YigI is a bacterial thioesterase that hydrolyses medium- and long-chain acyl-CoA. The site addressed here combined an exposed strand edge, a loop near the amino terminus and the end of a nearby helix. The binder was a miniprotein of 82 residues. All structures and binding effects described were computed, and none was measured in a laboratory.

Target sequence: MTDALAFDNSPYMRFLGLTLEKSAKGYVEIRLPFRDEFLRHDGSDWLHGGVVSALVDIAGDYAVVTEVGTGVPTIDMRVDYLRPARRGDLLAVARTVRVGRTVSVADVEVRDAQGTVVAVGRAVYASPRAGPSKRA

Starting binder sequence: SSYMEEAIRFFEKKGDKELAEKLKKLHKLAKKNGTEDIAPLIIEDGIAYLSTKYYNKIKDPDERKLFREIANEFARKYLNIN

Backbone model:
């Protein structure tokens, strides 16, 4: 029942218009296409920091999903905003750090359209299964 | 070699005949529809990556349906997603 080409279990992710640029086990690249609604202010050259943190959360989640096979809720996350995010598409690059029985961790970089790393984050997710799991 | 042929060879080498055969069918549709220049999967350093780039550029319903089947099968087999 899964559609690997869509982030369609969430109205918010559909609203964002995210595209999956690359996906492999424990690794994803997700692009956020630019829209004016993502600007910090009307007429700004800069994107809202909330959009950047949304990408950290979502991309980290998807990196874990490629390992555990289902969506996982976020426990916490830290985002370091290194540079202002210039208007344009954003690319989030996420890798799993650990996929544990109850807790999983991913690292995320967010890059602007010029390839500059504008933020880094680490997100921690509740893995839904305790102990060994079986596949049906 | 085209991007389609690269993907086909990758899965043939992996022994995944099912995906290789579906990619051959996709290749025929892509030739017919003029979309064979777009990689259906990104292959780098021995890893195949799922991407939406191909899907975002194709318009033919049969091509879109077949690629979605390929992508879902790849996700089940290589990304642990059901």
């Amino acid at each position: 029942m899964t559609d690997a080409l869509a982030f369609d279990n969430s109205p918010y992710m559909r609203f964002l218009g995210l595209t999956l640029e690359k996906s492999a086990k424990g690794y994803v690249e997700i692009r956020l296409p630019f829209r004016d609604e993502f600007l910090r202010h009307d007429g700004s050259d800069w994107l809202h920091g909330g959009v950047v943190s949304a990408l950290v959360d979502i991309a980290g989640d998807y990196a874990v999903v490629t390992e555990v096979g289902t969506g996982v809720p976020t426990i916490d996350m830290r985002v370091d905003y290194l540079r202002p995010a210039r208007r344009g598409d954003l690319l989030a690059v996420a890798r799993t750090v650990r996929v544990g029985r109850t807790v999983s961790v991913a690292d995320v970089e967010v890059r602007d359209a010029q390839g500059t790393v504008v933020a880094v984050g680490r997100a921690v997710y509740a893995s839904p299964r305790a102990g060994p799991s079986k596949r049906a | 070699s085209s991007y389609m042929e690269e993907a086909i060879r990758f899965f043939e080498k992996k022994g995944d005949k099912e995906l290789a055969e579906k990619l051959k069918k996709l290749h025929k549709l892509a030739k017919k529809n003029g979309t064979e220049d777009i990689a259906p999967l990104i292959i780098e350093d021995g890893i195949a990556y799922l991407s939406t780039k191909y899907y975002n550029k194709i318009k033919d319903p049969d091509e879109r349906k077949l690629f979605r089947e390929i992508a879902n099968e790849f996700a089940r087999k290589y990304l642990n997603i059901n």

In the starting model, the binder's second strand and following loop ran along target residues Leu20 to Ala24. Its third helix covered target Leu5, and its tail reached target Val65 and Thr66.

The first mutant carried L50I and I81V, which probably left it binding less tightly, by prediction, than the starting design. Binder Leu50 had made a backbone hydrogen bond with target Ser23, while Ile81 in the tail had rested against target Thr2, Val65 and Thr66. The mutant could not be placed reliably on the target, so neither replacement could be singled out.

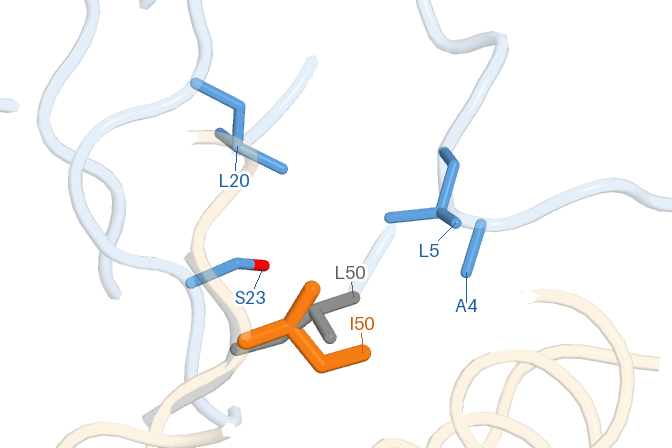
L50I is shown with target Leu5, Leu20 and Ser23, the old side chain in gray, the new one in orange and the target's residues in blue. These views use one predicted model apiece and draw its polar contacts as dashes; the discussion ignores those that don't recur across predictions.

Through Y49W, F67R and L79I the binder was modified again, and its predicted affinity fell. Binder Tyr49 had covered target Lys22 to Ala24 and Tyr27, Phe67 had touched target Leu5, and Leu79 had met target Ser23 and Ala24. No dependable complex emerged, although a charged arginine would plausibly be a poor partner for Leu5.

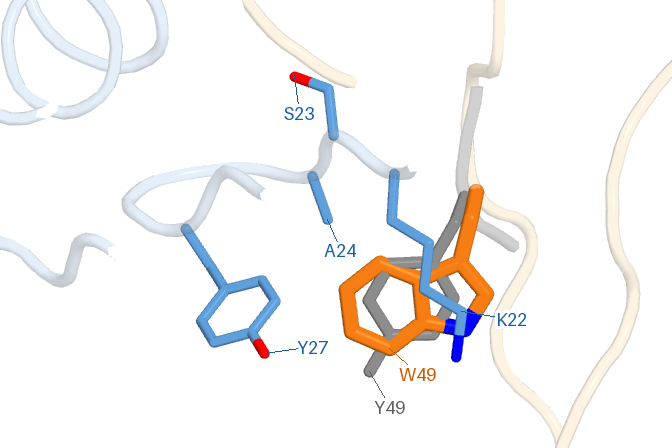
Y49W is shown with target Lys22, Ser23, Ala24 and Tyr27.

When N56R and L79N were introduced, predicted binding was essentially unchanged. Binder Asn56 had only grazed target Thr19, whereas arginine lay against it and formed a salt bridge with target Glu21. Asn79 kept the leucine's contact with target Ala24 but not Ser23, and the tail lost some packing. Gains and losses may have cancelled, and the starting design was retained.

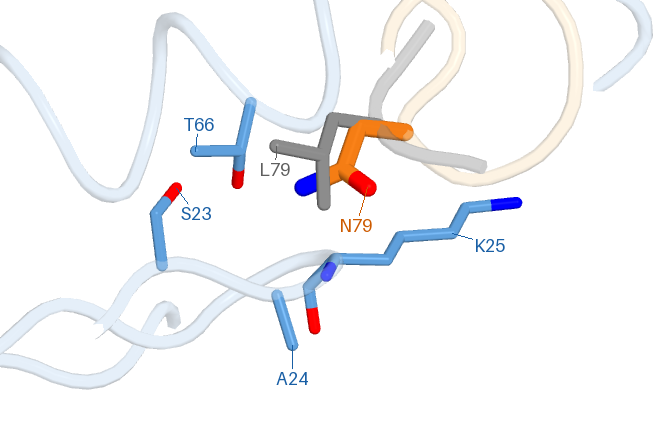
L79N is shown with target Ser23, Ala24, Lys25 and Thr66.

The computed outcome of I47K, K77R and N80G was no real change in binding, and they were set aside. Binder position 47 still only brushed target Ala24, and position 77 remained without a lasting partner. Gly80 exchanged the asparagine's contacts with target Glu67 for backbone hydrogen bonds with target Thr66 and Gly69, apparently an even trade.

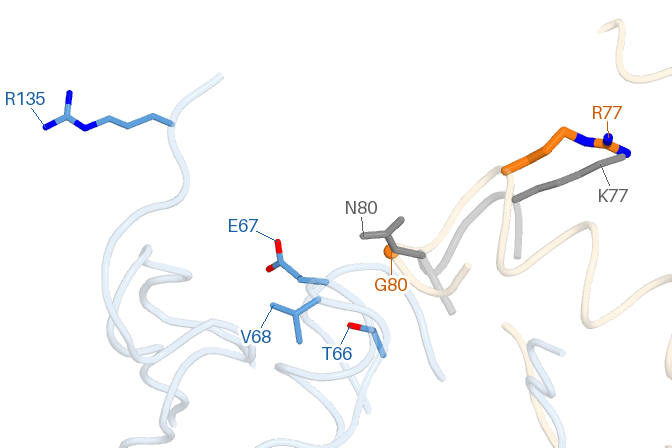
N80G and K77R are shown with target Thr66, Glu67 and Val68.

I42R, T52V and Y78Q probably left the binder holding far less tightly, according to the calculation, which found no convincing complex. Binder Ile42 had touched target Lys22, Thr52 had hydrogen-bonded to the backbone of target Leu20, and Tyr78 had skimmed target Lys25. Placing arginine near a lysine and removing the threonine hydroxyl were both plausible costs.

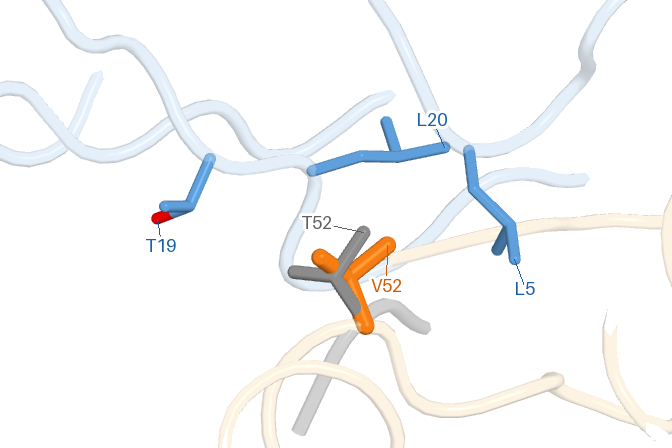
T52V is overlaid on the earlier design's pose beside target Leu5, Thr19 and Leu20.

The binder was next modified through A48P alone, and its predicted affinity rose. Proline, like alanine, scarcely reached target Ser23 and Ala24, so the effect seemed indirect, perhaps a stiffening of the binder's second strand. Binder Thr52 shifted its backbone pairing from target Leu20 to Glu21, and Asn80 gained contacts with target Thr66 and Gly69, while Ile42 and Ser51 loosened. This mutant became the best design so far.

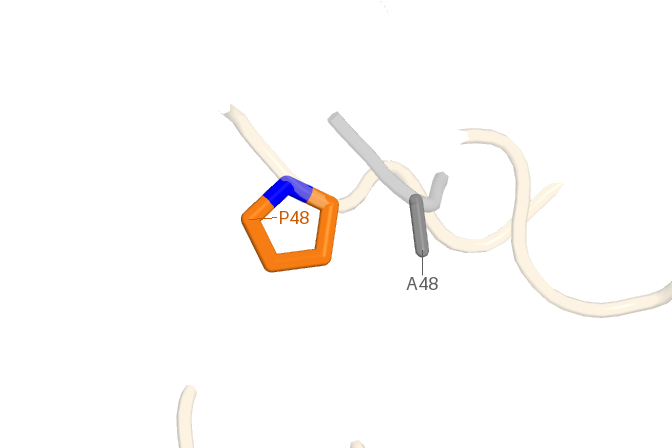
A48P is shown with no target residue close enough to be drawn.

When I47F, L50F and N72D were introduced into that design, predicted binding was greatly weakened and no reliable placement was found. Binder Ile47 had been peripheral, but Leu50 had paired with target Ser23, and Asn72 had hydrogen-bonded to the backbone of target Thr2 and Ala4. Aspartate cannot donate such bonds through its side chain, and a phenyl ring may have crowded the strands.

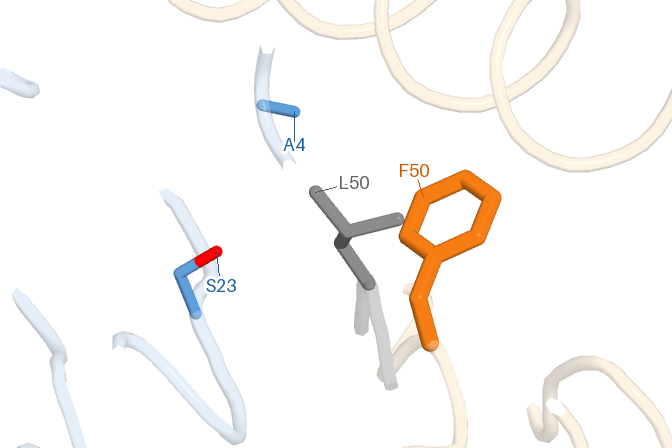
L50F is overlaid on the earlier design's pose beside target Ala4 and Ser23.

The predicted outcome of I47M, Y49I and N80K was a large loss of binding. With position 47 at the margin, suspicion fell on removing the Tyr49 ring from target Lys22, Ala24 and Tyr27, and the Asn80 amide from the backbone of target Thr66 and Glu67. Without a trustworthy model, these causes could not be separated.

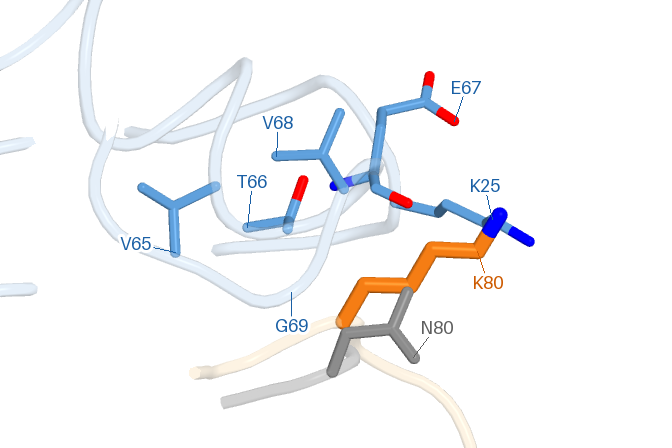
N80K is overlaid on the earlier design's pose beside target Val65 to Gly69.

N72H by itself probably left the binder gripping far less tightly, and the prediction gave it no settled position. Binder Asn72 had held the backbone of target Thr2 and Ala4. In this setting, the larger histidine ring apparently failed to substitute for those hydrogen bonds.

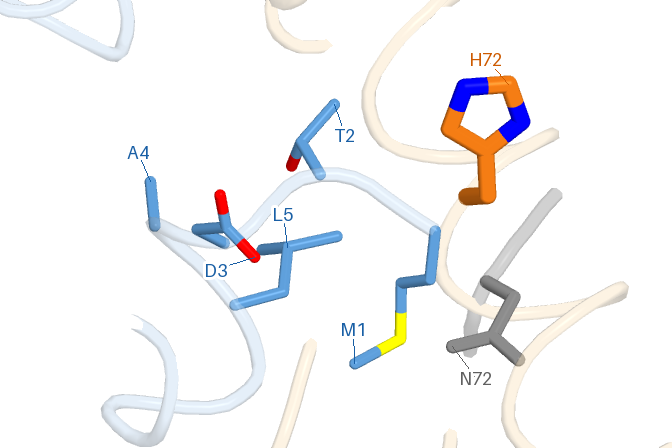
N72H is shown with target Met1 to Leu5.

Through I47K, S51I and K77R the binder was altered once more, and its computed affinity rose. Lys47 reached the backbone of target Lys25, and Ile51 lay against target Lys22, where serine had merely grazed Glu21. Arg77 found no partner, but binder Lys53 gained backbone pairing with Glu21. Since I47K and K77R had earlier been neutral alongside N80G, the strand-favoring isoleucine was a likely, though unproven, contributor. All three were carried forward.

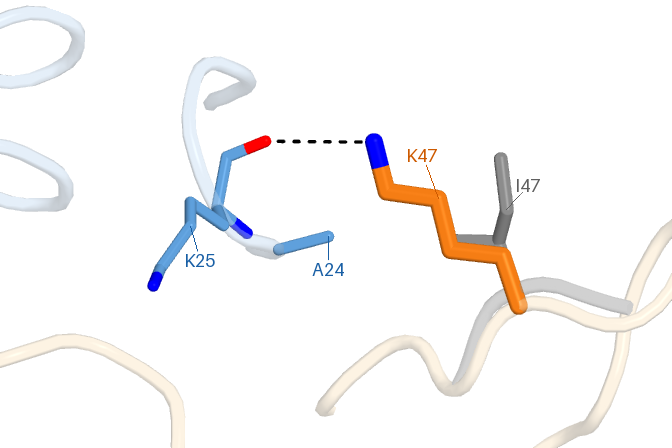
I47K is shown with target Ala24 and Lys25.

When T52Y and N80S were introduced into the best design so far, predicted binding was weakened. Tyr52 spread over target Leu5, Leu20 and Glu21, but lost the threonine's hydrogen bond to the Leu20 backbone. Ser80 bonded to target Thr66 instead of Glu67. The added surface may not have repaid the lost polar contacts.

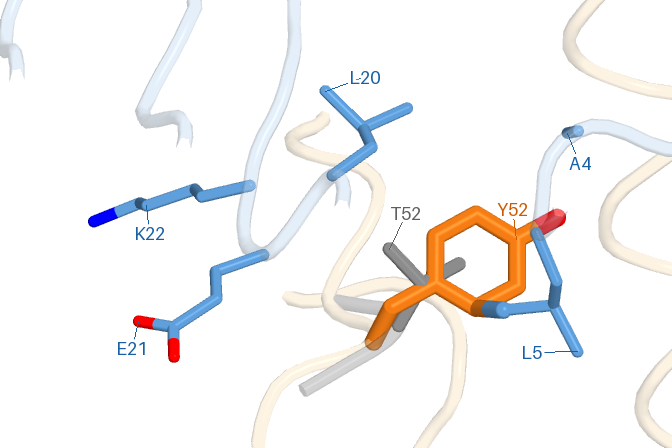
T52Y is shown with target Leu5, Leu20, Glu21 and Lys22.

The modelled outcome of L50I and A71P was a loss of binding. Ile50 preserved the backbone bond with target Ser23, and Pro71, like alanine, hardly met target Ala4. The contacts did not explain the loss, although proline may have strained the binder's third helix.

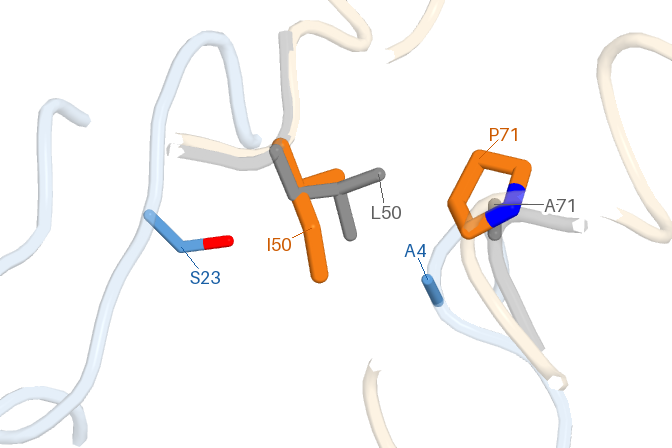
L50I and A71P are shown with target Ala4 and Ser23.

K47E, I51S and N80G probably left the binder far more loosely attached, with no credible complex predicted. These replacements removed the side chains that had engaged the backbone of target Lys25, the side chain of Lys22 and the backbone of Glu67, respectively. Because glycine had once been tolerated at binder position 80, the strand replacements seemed likelier causes.

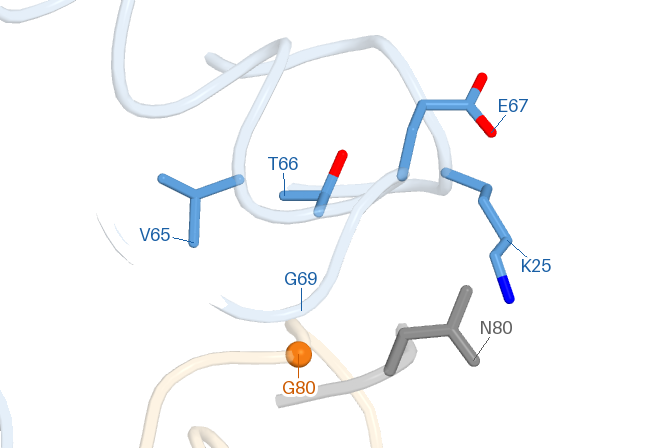
N80G is shown with target Val65, Thr66, Glu67 and Gly69.

The binder was then modified through E44A, A71L and I81L, and its predicted affinity fell. Leu71 reached target Leu5, and Leu81 added target Tyr62 to the isoleucine's contact with Thr66. Ala44, however, gave up the salt bridge with target Lys22, which may have outweighed the extra hydrophobic contact.

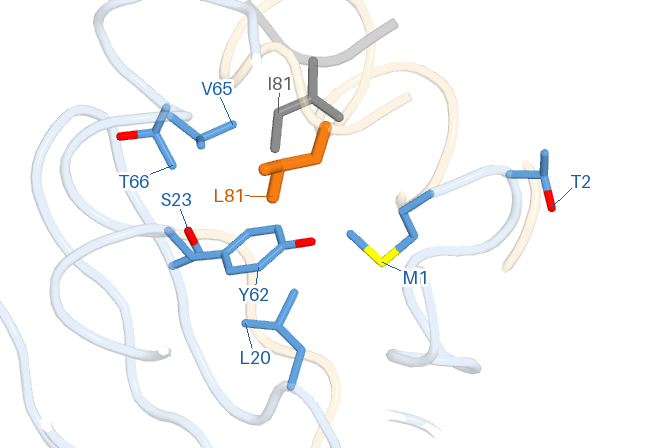
I81L is shown with target Tyr62, Val65 and Thr66.

When K53Y and N72H were introduced, predicted binding was improved, and this became the best design so far. Binder Lys53 had sat near the similarly charged target Arg31. Tyrosine removed that pairing, kept the contacts with target Glu21 and hydrogen-bonded to target Glu29. His72 left target Thr2 and Ala4 to lie against Leu5 and Phe7 and bond to the Ala6 backbone. Histidine had fared badly before, so its fit evidently depended on Tyr53 or the intervening replacements.

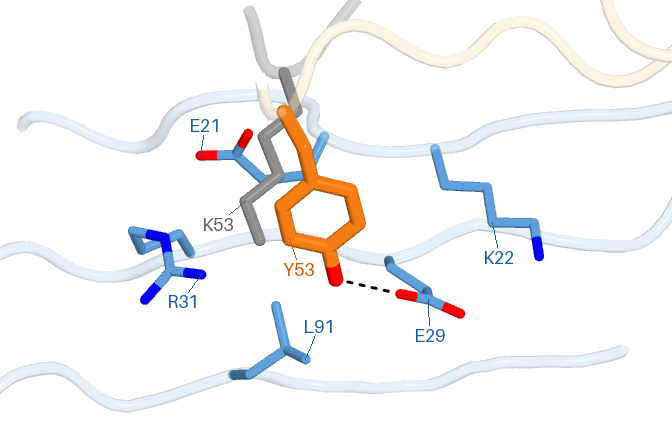
K53Y is shown with target Glu21, Glu29 and Arg31.

The predicted outcome of L50F and N80G was a large loss of binding. Phe50 kept the backbone bond with target Ser23 and added contacts with target Phe7, Leu20 and Lys22, yet binder Tyr53 lost its backbone pairing with Glu21. Gly80 surrendered the asparagine's hydrogen bonds to target Val65 and Thr66. The ring may have pried the strands apart while the tail loosened.

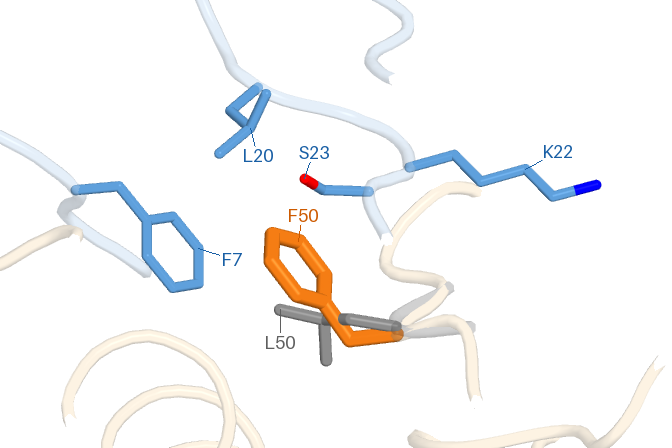
L50F is shown with target Phe7, Leu20, Lys22 and Ser23.

The best design overall thus carried I47K, A48P, S51I, K53Y, N72H and K77R. It was predicted to bind far better than the start, with a confidently modelled interface.

Final binder sequence: SSYMEEAIRFFEKKGDKELAEKLKKLHKLAKKNGTEDIAPLIIEDGKPYLITYYYNKIKDPDERKLFREIAHEFARRYLNIN

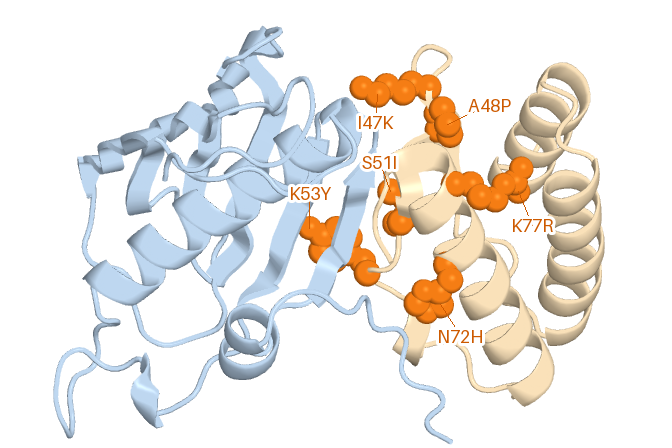
The final complex is shown with the target pale blue, the binder pale orange and the side chains that differ from the start as orange spheres.

The predictions favored a binder that paired its backbone with target Glu21 and Ser23, through positions 50, 52 and 53. Along that strand they favored lysine at 47, proline at 48, tyrosine at 49 and isoleucine at 51, the latter two against target Lys22. Position 52 suited a small hydroxyl side chain, and 53 an uncharged hydrogen-bonding ring near target Glu29 and Arg31. Binder Phe67, Ala71 and His72 covered target Leu5, though histidine suited only the later background. In the tail, Asn80 capped the target's helix end and Ile81 supplied hydrophobic contact.

The predictions disfavored mutants that replaced Leu50, Tyr49 or Thr52, removed the acid at 44, or put proline in the third helix. Those replacements all came in combinations, so each warning remained tentative. Across the series, added bulk did not raise predicted affinity when hydrogen bonds or a salt bridge were lost without compensation.